# Reshaping a minibinder for an AraC-type domain

The target was an AraC-type arabinose-binding/dimerisation domain-containing protein from Erysipelotrichaceae, or possibly one domain of it: MIHYITQGKGIFKTKGRTYHLKKGDLFFIEPGEEIFYEADRLDPWGYGWIGMTGAHMESYLKRTSFFDHPIAHYDQDFDLSLLFIEMQRAYNSPFAIRDLALNHVLYKLLAFLVVHFPNPDDPKKKSPKDYIETIMEYCLSRIERM

The starting binder had 80 residues: SGQRIAAFKAGDNRVLIGLVDDPRAVYRVREPLTVERDPDDPSITLVQDLEDADGRRTRVRIHLSDDGSEIVRRPLSPDE

Co-folded model of the target and the binder:
């Protein structure tokens, strides 16, 4: 689950560390991780959060820095209201394509996260061959679950 | 509750989006998304443990219908 801070400041405690965060900062919480966070008393934060679940969501999120370092910063405004509008527009699609339209928005978000918060331990950029292998792995995992 | 929440079912994927725009609120969210796989009730339940600026503790259970059109918030007692 990813949090981003829209205003103010606060603290985030995880794995014995304390992080002092402010507007433009992001923090990531792994499933089942014990955490604490608290807004500042004088300049309390506002924030948004995004939870994603699905068969491959963890593998996509592992392409980001968040599993190695739970904090990031984004210099531009990240507008959750825009994401909400895009998801609502996709939800209003004809029933026959609604799941595809919603997944299109979701995968745009995942690509955005990987581009802007890349895992520093990824030793190479994706090539056309690597992309083909990723598609094949996805297809094989679905077949095995059938 | 000082929080707006939306949920979307994208095939087998689920996306929850929350916005806390009241700067006087303090929220602690740790609970993973819980999906109950009942063919007759394919709802989502999320539990949040919240504390506001006045130190008041609230546990909120968020129950979502399958179509994502309804979000039910029920405050829990601190010992639930």
């Amino acid at each position: 689950m990813i949090h981003y801070i829209t205003q103010g400041k606060g603290i985030f405690k995880t794995k014995g560390r304390t992080y002092h965060l402010k507007k433009g900062d992001l923090f990531f919480i792994e499933p089942g991780e014990e955490i604490f966070y608290e807004a500042d008393r004088l300049d309390p934060w506002g924030y948004g959060w995004i939870g994603m679940t699905g068969a491959h969501m963890e593998s996509y999120l592992k392409r980001t820095s968040f599993f190695d370092h739970p904090i990031a910063h984004y210099d531009q405004d990240f507008d959750l209201s825009l994401l909400f509008i895009e998801m609502q527009r996709a939800y209003n699609s004809p029933f026959a394509i609604r799941d595809l339209a919603l997944n299109h928005v979701l995968y745009k978000l995942l690509a955005f996260l990987v581009v802007h918060f890349p895992n520093p331990d990824d030793p190479k950029k994706k090539s056309p061959k690597d992309y083909i292998e990723t598609i094949m792995e996805y297809c094989l995992s679905r077949i095995e679950r059938m | 509750s000082g929080q707006r929440i939306a949920a979307f079912k994208a095939g087998d994927n689920r996306v929850l989006i929350g916005l806390v725009d009241d700067p006087r609120a303090v929220y602690r969210v740790r609970e993973p998304l819980t999906v109950e796989r009942d063919p007759d009730d394919p709802s989502i339940t999320l539990v949040q443990d919240l504390e506001d600026a006045d130190g008041r503790r609230t546990r909120v259970r968020i129950h979502l219908s399958d179509d994502g059109s309804e979000i039910v918030r029920r405050p829990l007692s601190p010992d639930e």

The site combined an exposed strand edge with a neighbouring helical surface. The binder's second strand made backbone hydrogen bonds to target Tyr47, Trp49, Gly51 and Thr53, while side chains from its first two strands met target helix residues including Phe84, Met87, Tyr91 and Leu106.

All structures and binding changes described here were computed, not measured. Each design was compared with its parent sequence, the best one found up to that point.

## Design 1: D12G

The D12G swap was predicted to weaken binding. Binder Asp12 had grazed target Thr53 and Gly54, whereas glycine kept no stable contact. Binder Phe8 also lost target Gln88 and Tyr91, and binder Ala10 lost target Leu102. A more flexible loop may have unsettled the adjoining strand, and the swap was dropped.

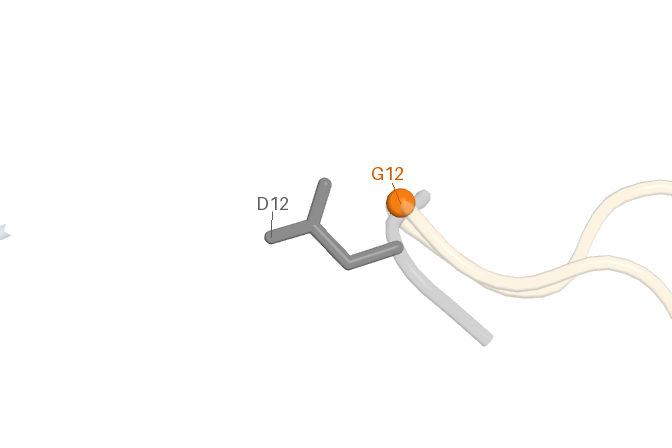
The D12G swap, with the old residue gray and the new one orange; target residues, blue in close-ups, are too distant to appear here. In every panel, a dashed line is a polar contact in that particular model; the text goes by what most predictions agree on, which may be fewer bonds.

## Design 2: Q3V and N13S

When Q3V and N13S were introduced, the modelled complex was weaker. Binder Gln3 and Asn13 had hydrogen-bonded to target Trp49 and Asn103, respectively. Valine found no lasting partner, and the shorter serine bonded to the target's Thr53 backbone instead. The binder shifted, its Phe8 leaving target Gln88 and Tyr91. Either swap could have been responsible, and neither was kept.

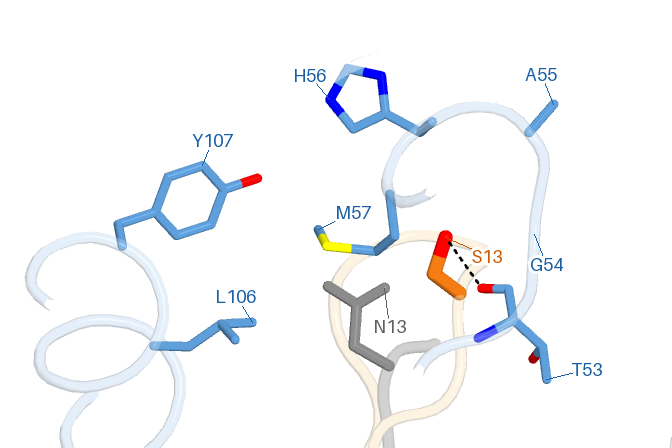
The N13S swap beside target Thr53, Met57 and Leu106.

## Design 3: I5L and Y27M

With I5L and Y27M, the binder was expected to bind about as before. Leucine preserved binder Ile5's hydrophobic contact with target Trp49. Binder Tyr27 had only brushed target Tyr37, while methionine lay against target Ala39 and Pro44 and paired with the Ala39 backbone. The extra contacts brought no net benefit, so the parent sequence stayed.

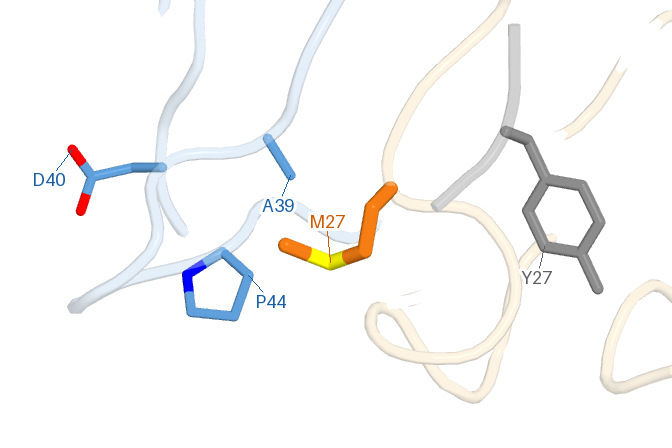
The Y27M swap with target Ala39, Asp40 and Pro44.

## Design 4: L33E

The L33E variant's affinity was estimated to be close to that of the parent sequence. Binder Leu33 had no consistent partner, but glutamate touched target Met1 and hydrogen-bonded to target Tyr37. The cost of removing water from a carboxylate may have offset that bond. Leucine was retained.

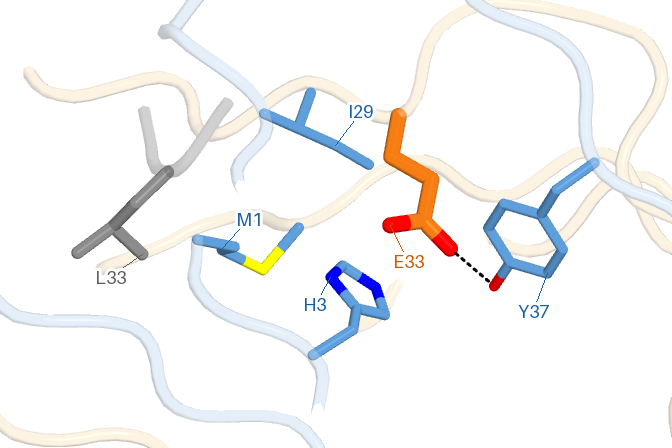
The L33E swap near target Met1, His3, Ile29 and Tyr37.

## Design 5: N13I and R30I

Introducing N13I and R30I greatly decreased predicted affinity. Binder Asn13 had hydrogen-bonded to target Asn103, which an isoleucine side chain cannot do, while binder Arg30 had only skimmed target Gly32, Glu33 and Ile35. The variant could not be placed reliably, leaving its contacts and each swap's share unknown. Both were discarded.

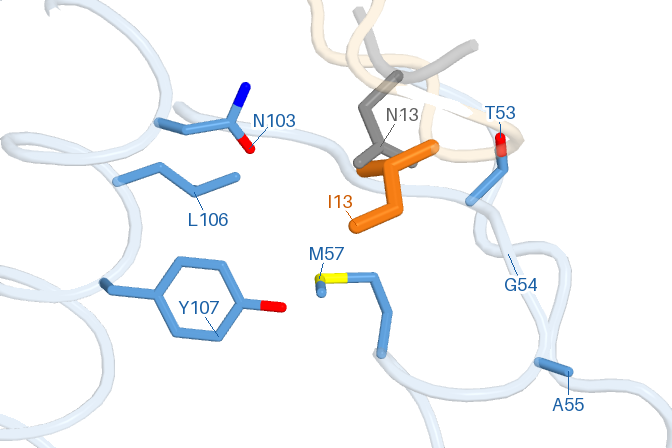
The N13I swap with target Thr53, Asn103 and Leu106.

## Design 6: D22S

For D22S, computed binding deteriorated. Binder Asp22, in a loop, had made no persistent target contact, and serine added a hydrogen bond to target Gln7. That gain did not explain the decline, and the swap was set aside.

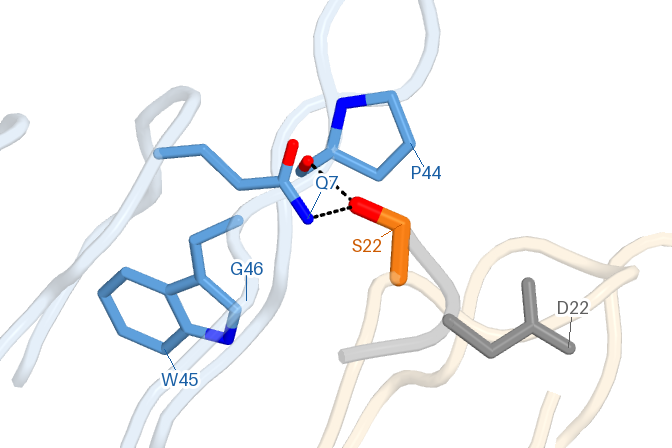
The D22S swap near target Gln7, Pro44 and Trp45.

## Design 7: A10D and R30K

Once A10D and R30K were made, the predicted complex was weaker. Binder Ala10 had nestled against target Leu102 and Asn103, with a backbone hydrogen bond to the latter; aspartate merely touched Asn103. Binder Lys30 lost arginine's faint contacts. The binder moved, pulling its Phe8 off target Met87, Gln88 and Tyr91. Charge beside a hydrophobic patch was a plausible but unisolated cause. Neither swap survived.

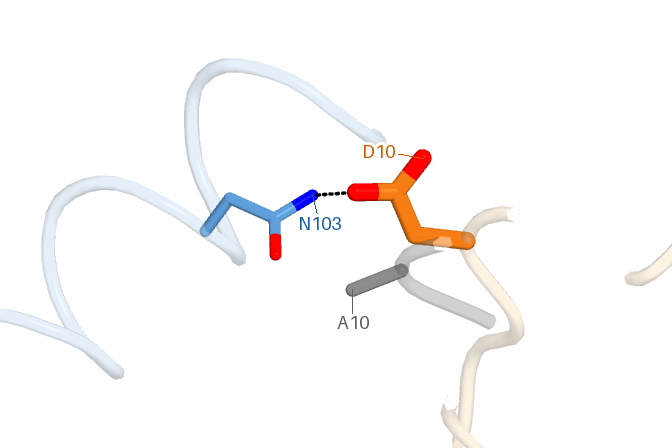
The A10D swap beside target Asn103.

## Design 8: R28I and L33K

Carrying R28I and L33K, the binder was expected to bind less readily. On its third strand, Arg28 had lightly touched target Glu34, Ile35 and Tyr37, and binder Leu33 had lacked a regular partner. No trustworthy arrangement emerged to explain the loss, and the parent sequence stood.

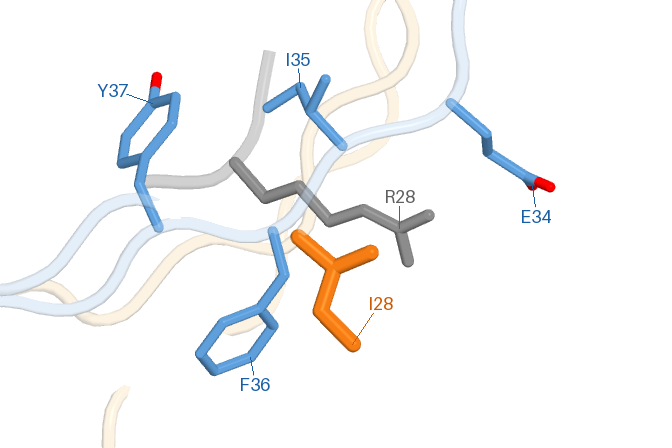
The R28I swap with target Glu34, Ile35, Phe36 and Tyr37.

## Design 9: A6V

The A6V variant's estimated affinity was lower than the parent sequence's. Both alanine and valine rested against target Phe84 from the binder's first strand, and binder Leu33 gained target Met1. The contacts offered no clear cause, although the branched side chain may have fitted less comfortably. Alanine stayed.

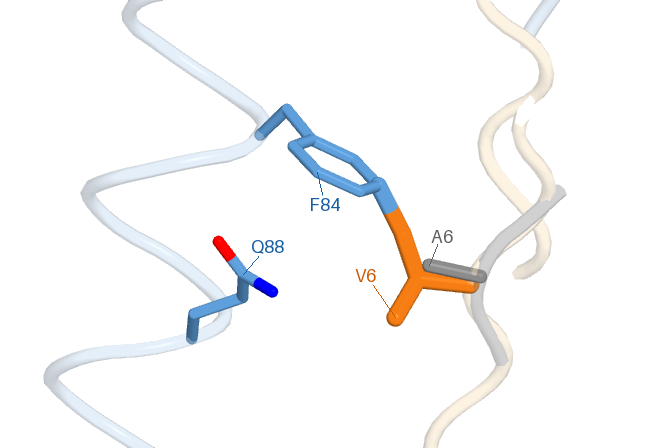
The A6V swap beside target Phe84 and Gln88.

## Design 10: G18F

Introducing G18F sharply reduced predicted affinity. Binder Gly18 had sat within the second strand, its backbone bonded to that of target Trp49. The variant's placement was too uncertain to read, but a bulky ring probably obstructed the close approach of the strands. The swap was rejected.

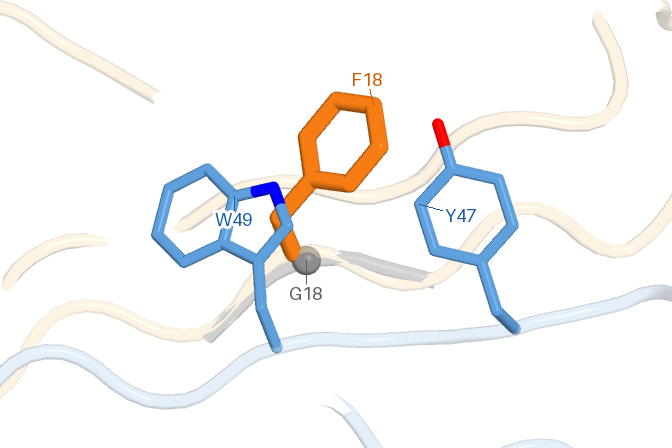
The G18F swap with target Tyr47 and Trp49.

## Design 11: G11F

The result for G11F was poorer modelled binding. Binder Gly11, in a loop, had just reached target Asp99 and Asn103; phenylalanine leaned on target Tyr107 instead. The binder shifted, separating its Phe8 from target Gln88 and Tyr91 and its Ala10 from target Leu102. The new contacts apparently failed to repay those losses, so glycine remained.

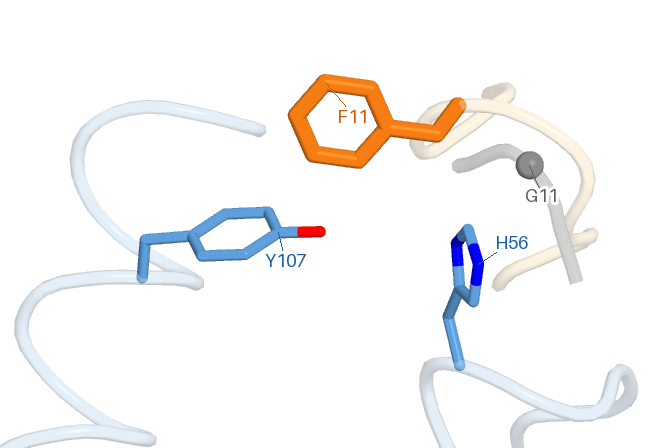
The G11F swap near target His56 and Tyr107.

## Design 12: V20L

When V20L was introduced, the predicted complex was far weaker. Binder Val20 had met target Tyr47 through both backbone pairing and side-chain packing. No dependable model of the new contacts resulted. Valine, shorter and more inclined to form strands, may have suited this position better, and it was retained.

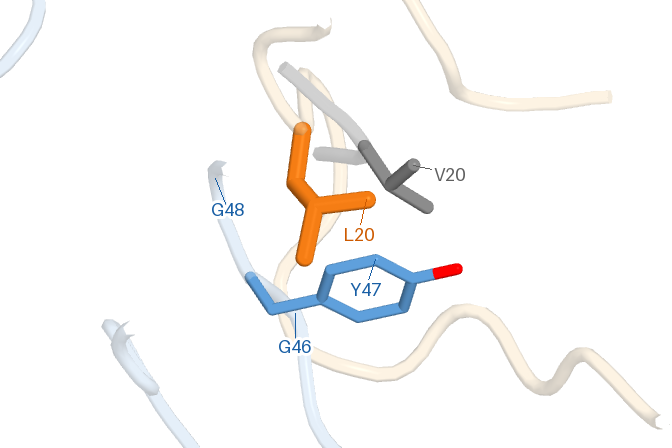
The V20L swap with target Gly46, Tyr47 and Gly48.

## Design 13: L19T and L46M

With L19T and L46M, the binder was predicted to bind less readily. Binder Thr19 still touched target Leu80, and binder Met46 kept target Trp49 while adding target Met1. However, binder Gln3 lost its hydrogen bond to Trp49. That loss, or polar threonine facing a hydrophobic partner, could have mattered. Neither swap was adopted.

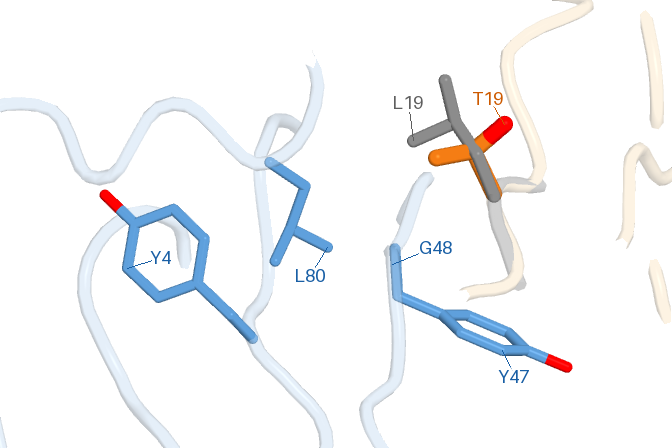
The L19T swap near target Tyr4, Tyr47 and Leu80.

## Design 14: R30N

The R30N variant's affinity was estimated to fall below the parent sequence's. Binder position 30 traded glancing contacts with target Gly32, Glu33 and Ile35 for equally faint ones with Ile35 and Phe36. The bond from binder Gln3 to target Trp49 vanished again, suggesting an indirect effect. Arginine stayed.

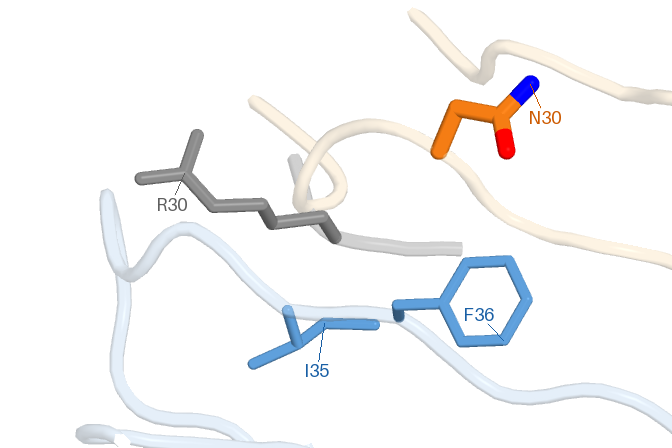
The R30N swap beside target Ile35 and Phe36.

## Design 15: Y27R

Introducing Y27R greatly increased predicted affinity. Where binder Tyr27 had scarcely reached target Tyr37, arginine formed a salt bridge with target Glu38 and paired with the target's Ala39 backbone, despite the nearby positive charge of target Arg41. Binder Val15 and Ile17 also gained target Ile50.

Methionine had made the same backbone bond in design 3 without a net gain, so arginine's charge or the wider repacking may have contributed. This design became the parent sequence.

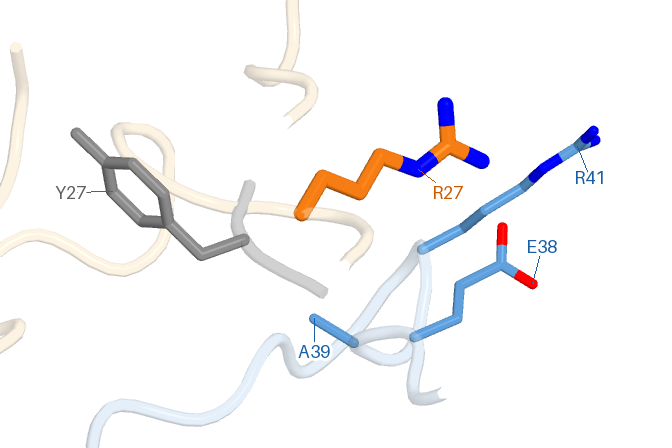
The Y27R swap with target Glu38, Ala39 and Arg41.

## Design 16: L16V

For L16V, computed binding held roughly steady. Like leucine, binder Val16 lay against target Trp49 and paired with the backbone of target Gly51. Some contacts changed elsewhere, including binder Val15 losing target Met87, but the smaller hydrophobic side chain seemed sufficient. The swap was not carried forward.

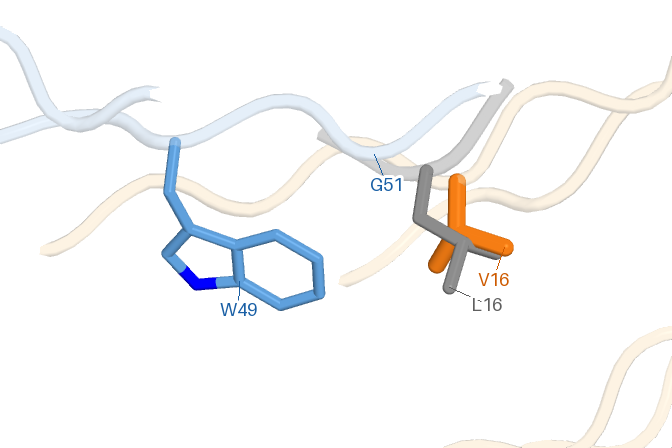
The L16V swap beside target Trp49 and Gly51.

## Design 17: E31Q and P32V

When E31Q and P32V were introduced, the modelled complex was much tighter. Binder Gln31 preserved glutamate's backbone bond and packing with target Ile35 and added target Met1. Binder Val32 settled against target Gly32, whereas proline had grazed target Glu33. Binder Arg4, Leu33 and Val35 gained target Phe84, Met1 and Thr53, respectively.

Removing a charge or releasing proline's backbone constraint may have helped the third strand fit, but their effects were not separated. Both swaps joined Y27R in the parent sequence.

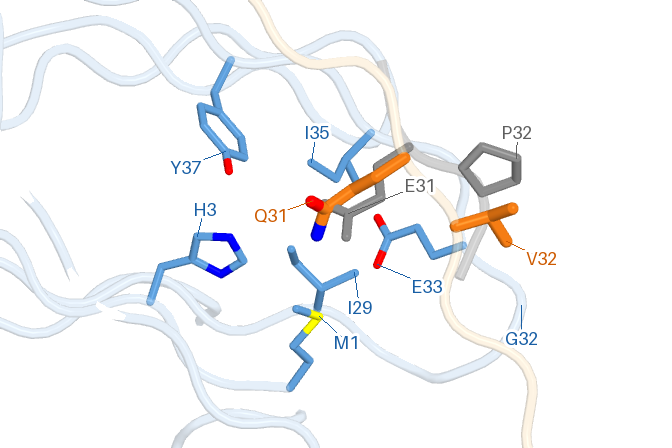
The E31Q and P32V swaps with target Met1, Gly32, Glu33 and Ile35.

## Design 18: V32A

With V32A, the binder was expected to bind much as before. Alanine gave up valine's contact with target Gly32 and only brushed target Glu33 and Glu34, suggesting that valine's bulk was dispensable. Binder Arg27 also lost its salt bridge to target Glu38, a caution against crediting that bridge alone for design 15. The parent sequence was kept.

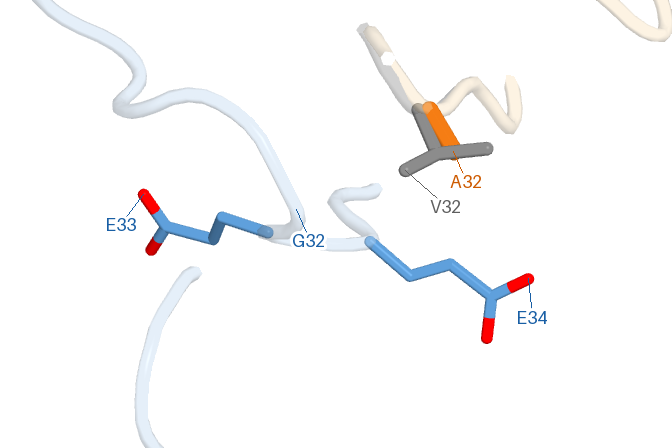
The V32A swap near target Gly32, Glu33 and Glu34.

## What the target wants from a binder

The best overall was design 17, which carried Y27R, E31Q and P32V and was predicted to bind far better than the start, with a confidently modelled interface: SGQRIAAFKAGDNRVLIGLVDDPRAVRRVRQVLTVERDPDDPSITLVQDLEDADGRRTRVRIHLSDDGSEIVRRPLSPDE

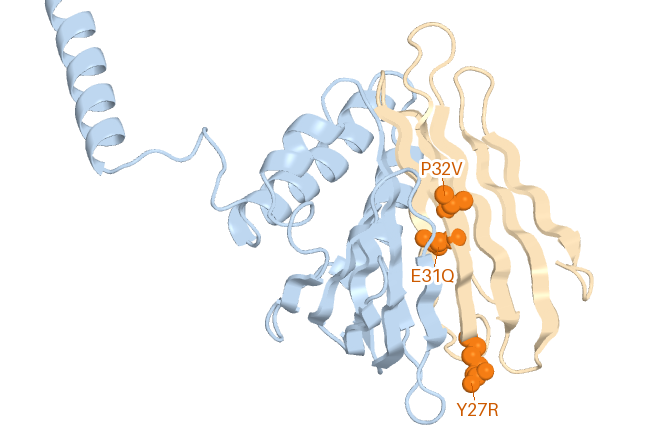
The final complex, with the target pale blue, the binder pale orange and side chains differing from the start as orange spheres.

The predictions favored backbone pairing along two target edges: the binder's second strand beside target Tyr47 to Thr53, and its third beside target Gly32 to Ala39. In the second strand, they preferred tiny Gly18 and compact Val20, while accepting leucine or valine at position 16. In the third, they favored Arg27 and the combination of neutral Gln31 with valine or alanine in place of Pro32.

On the helical surface, the favored models held aromatic binder Phe8 against target Met87, Gln88, Tyr91 and Leu102. The binder supported it with small Ala6 and Ala10 and hydrophobic Val15 and Ile17, while its polar Gln3 and Asn13 hydrogen-bonded to target Trp49 and Asn103.

The predictions argued against extra bulk at binder positions 6, 11, 18 and 20, and against swaps that displaced binder Phe8, even when they created new contacts elsewhere.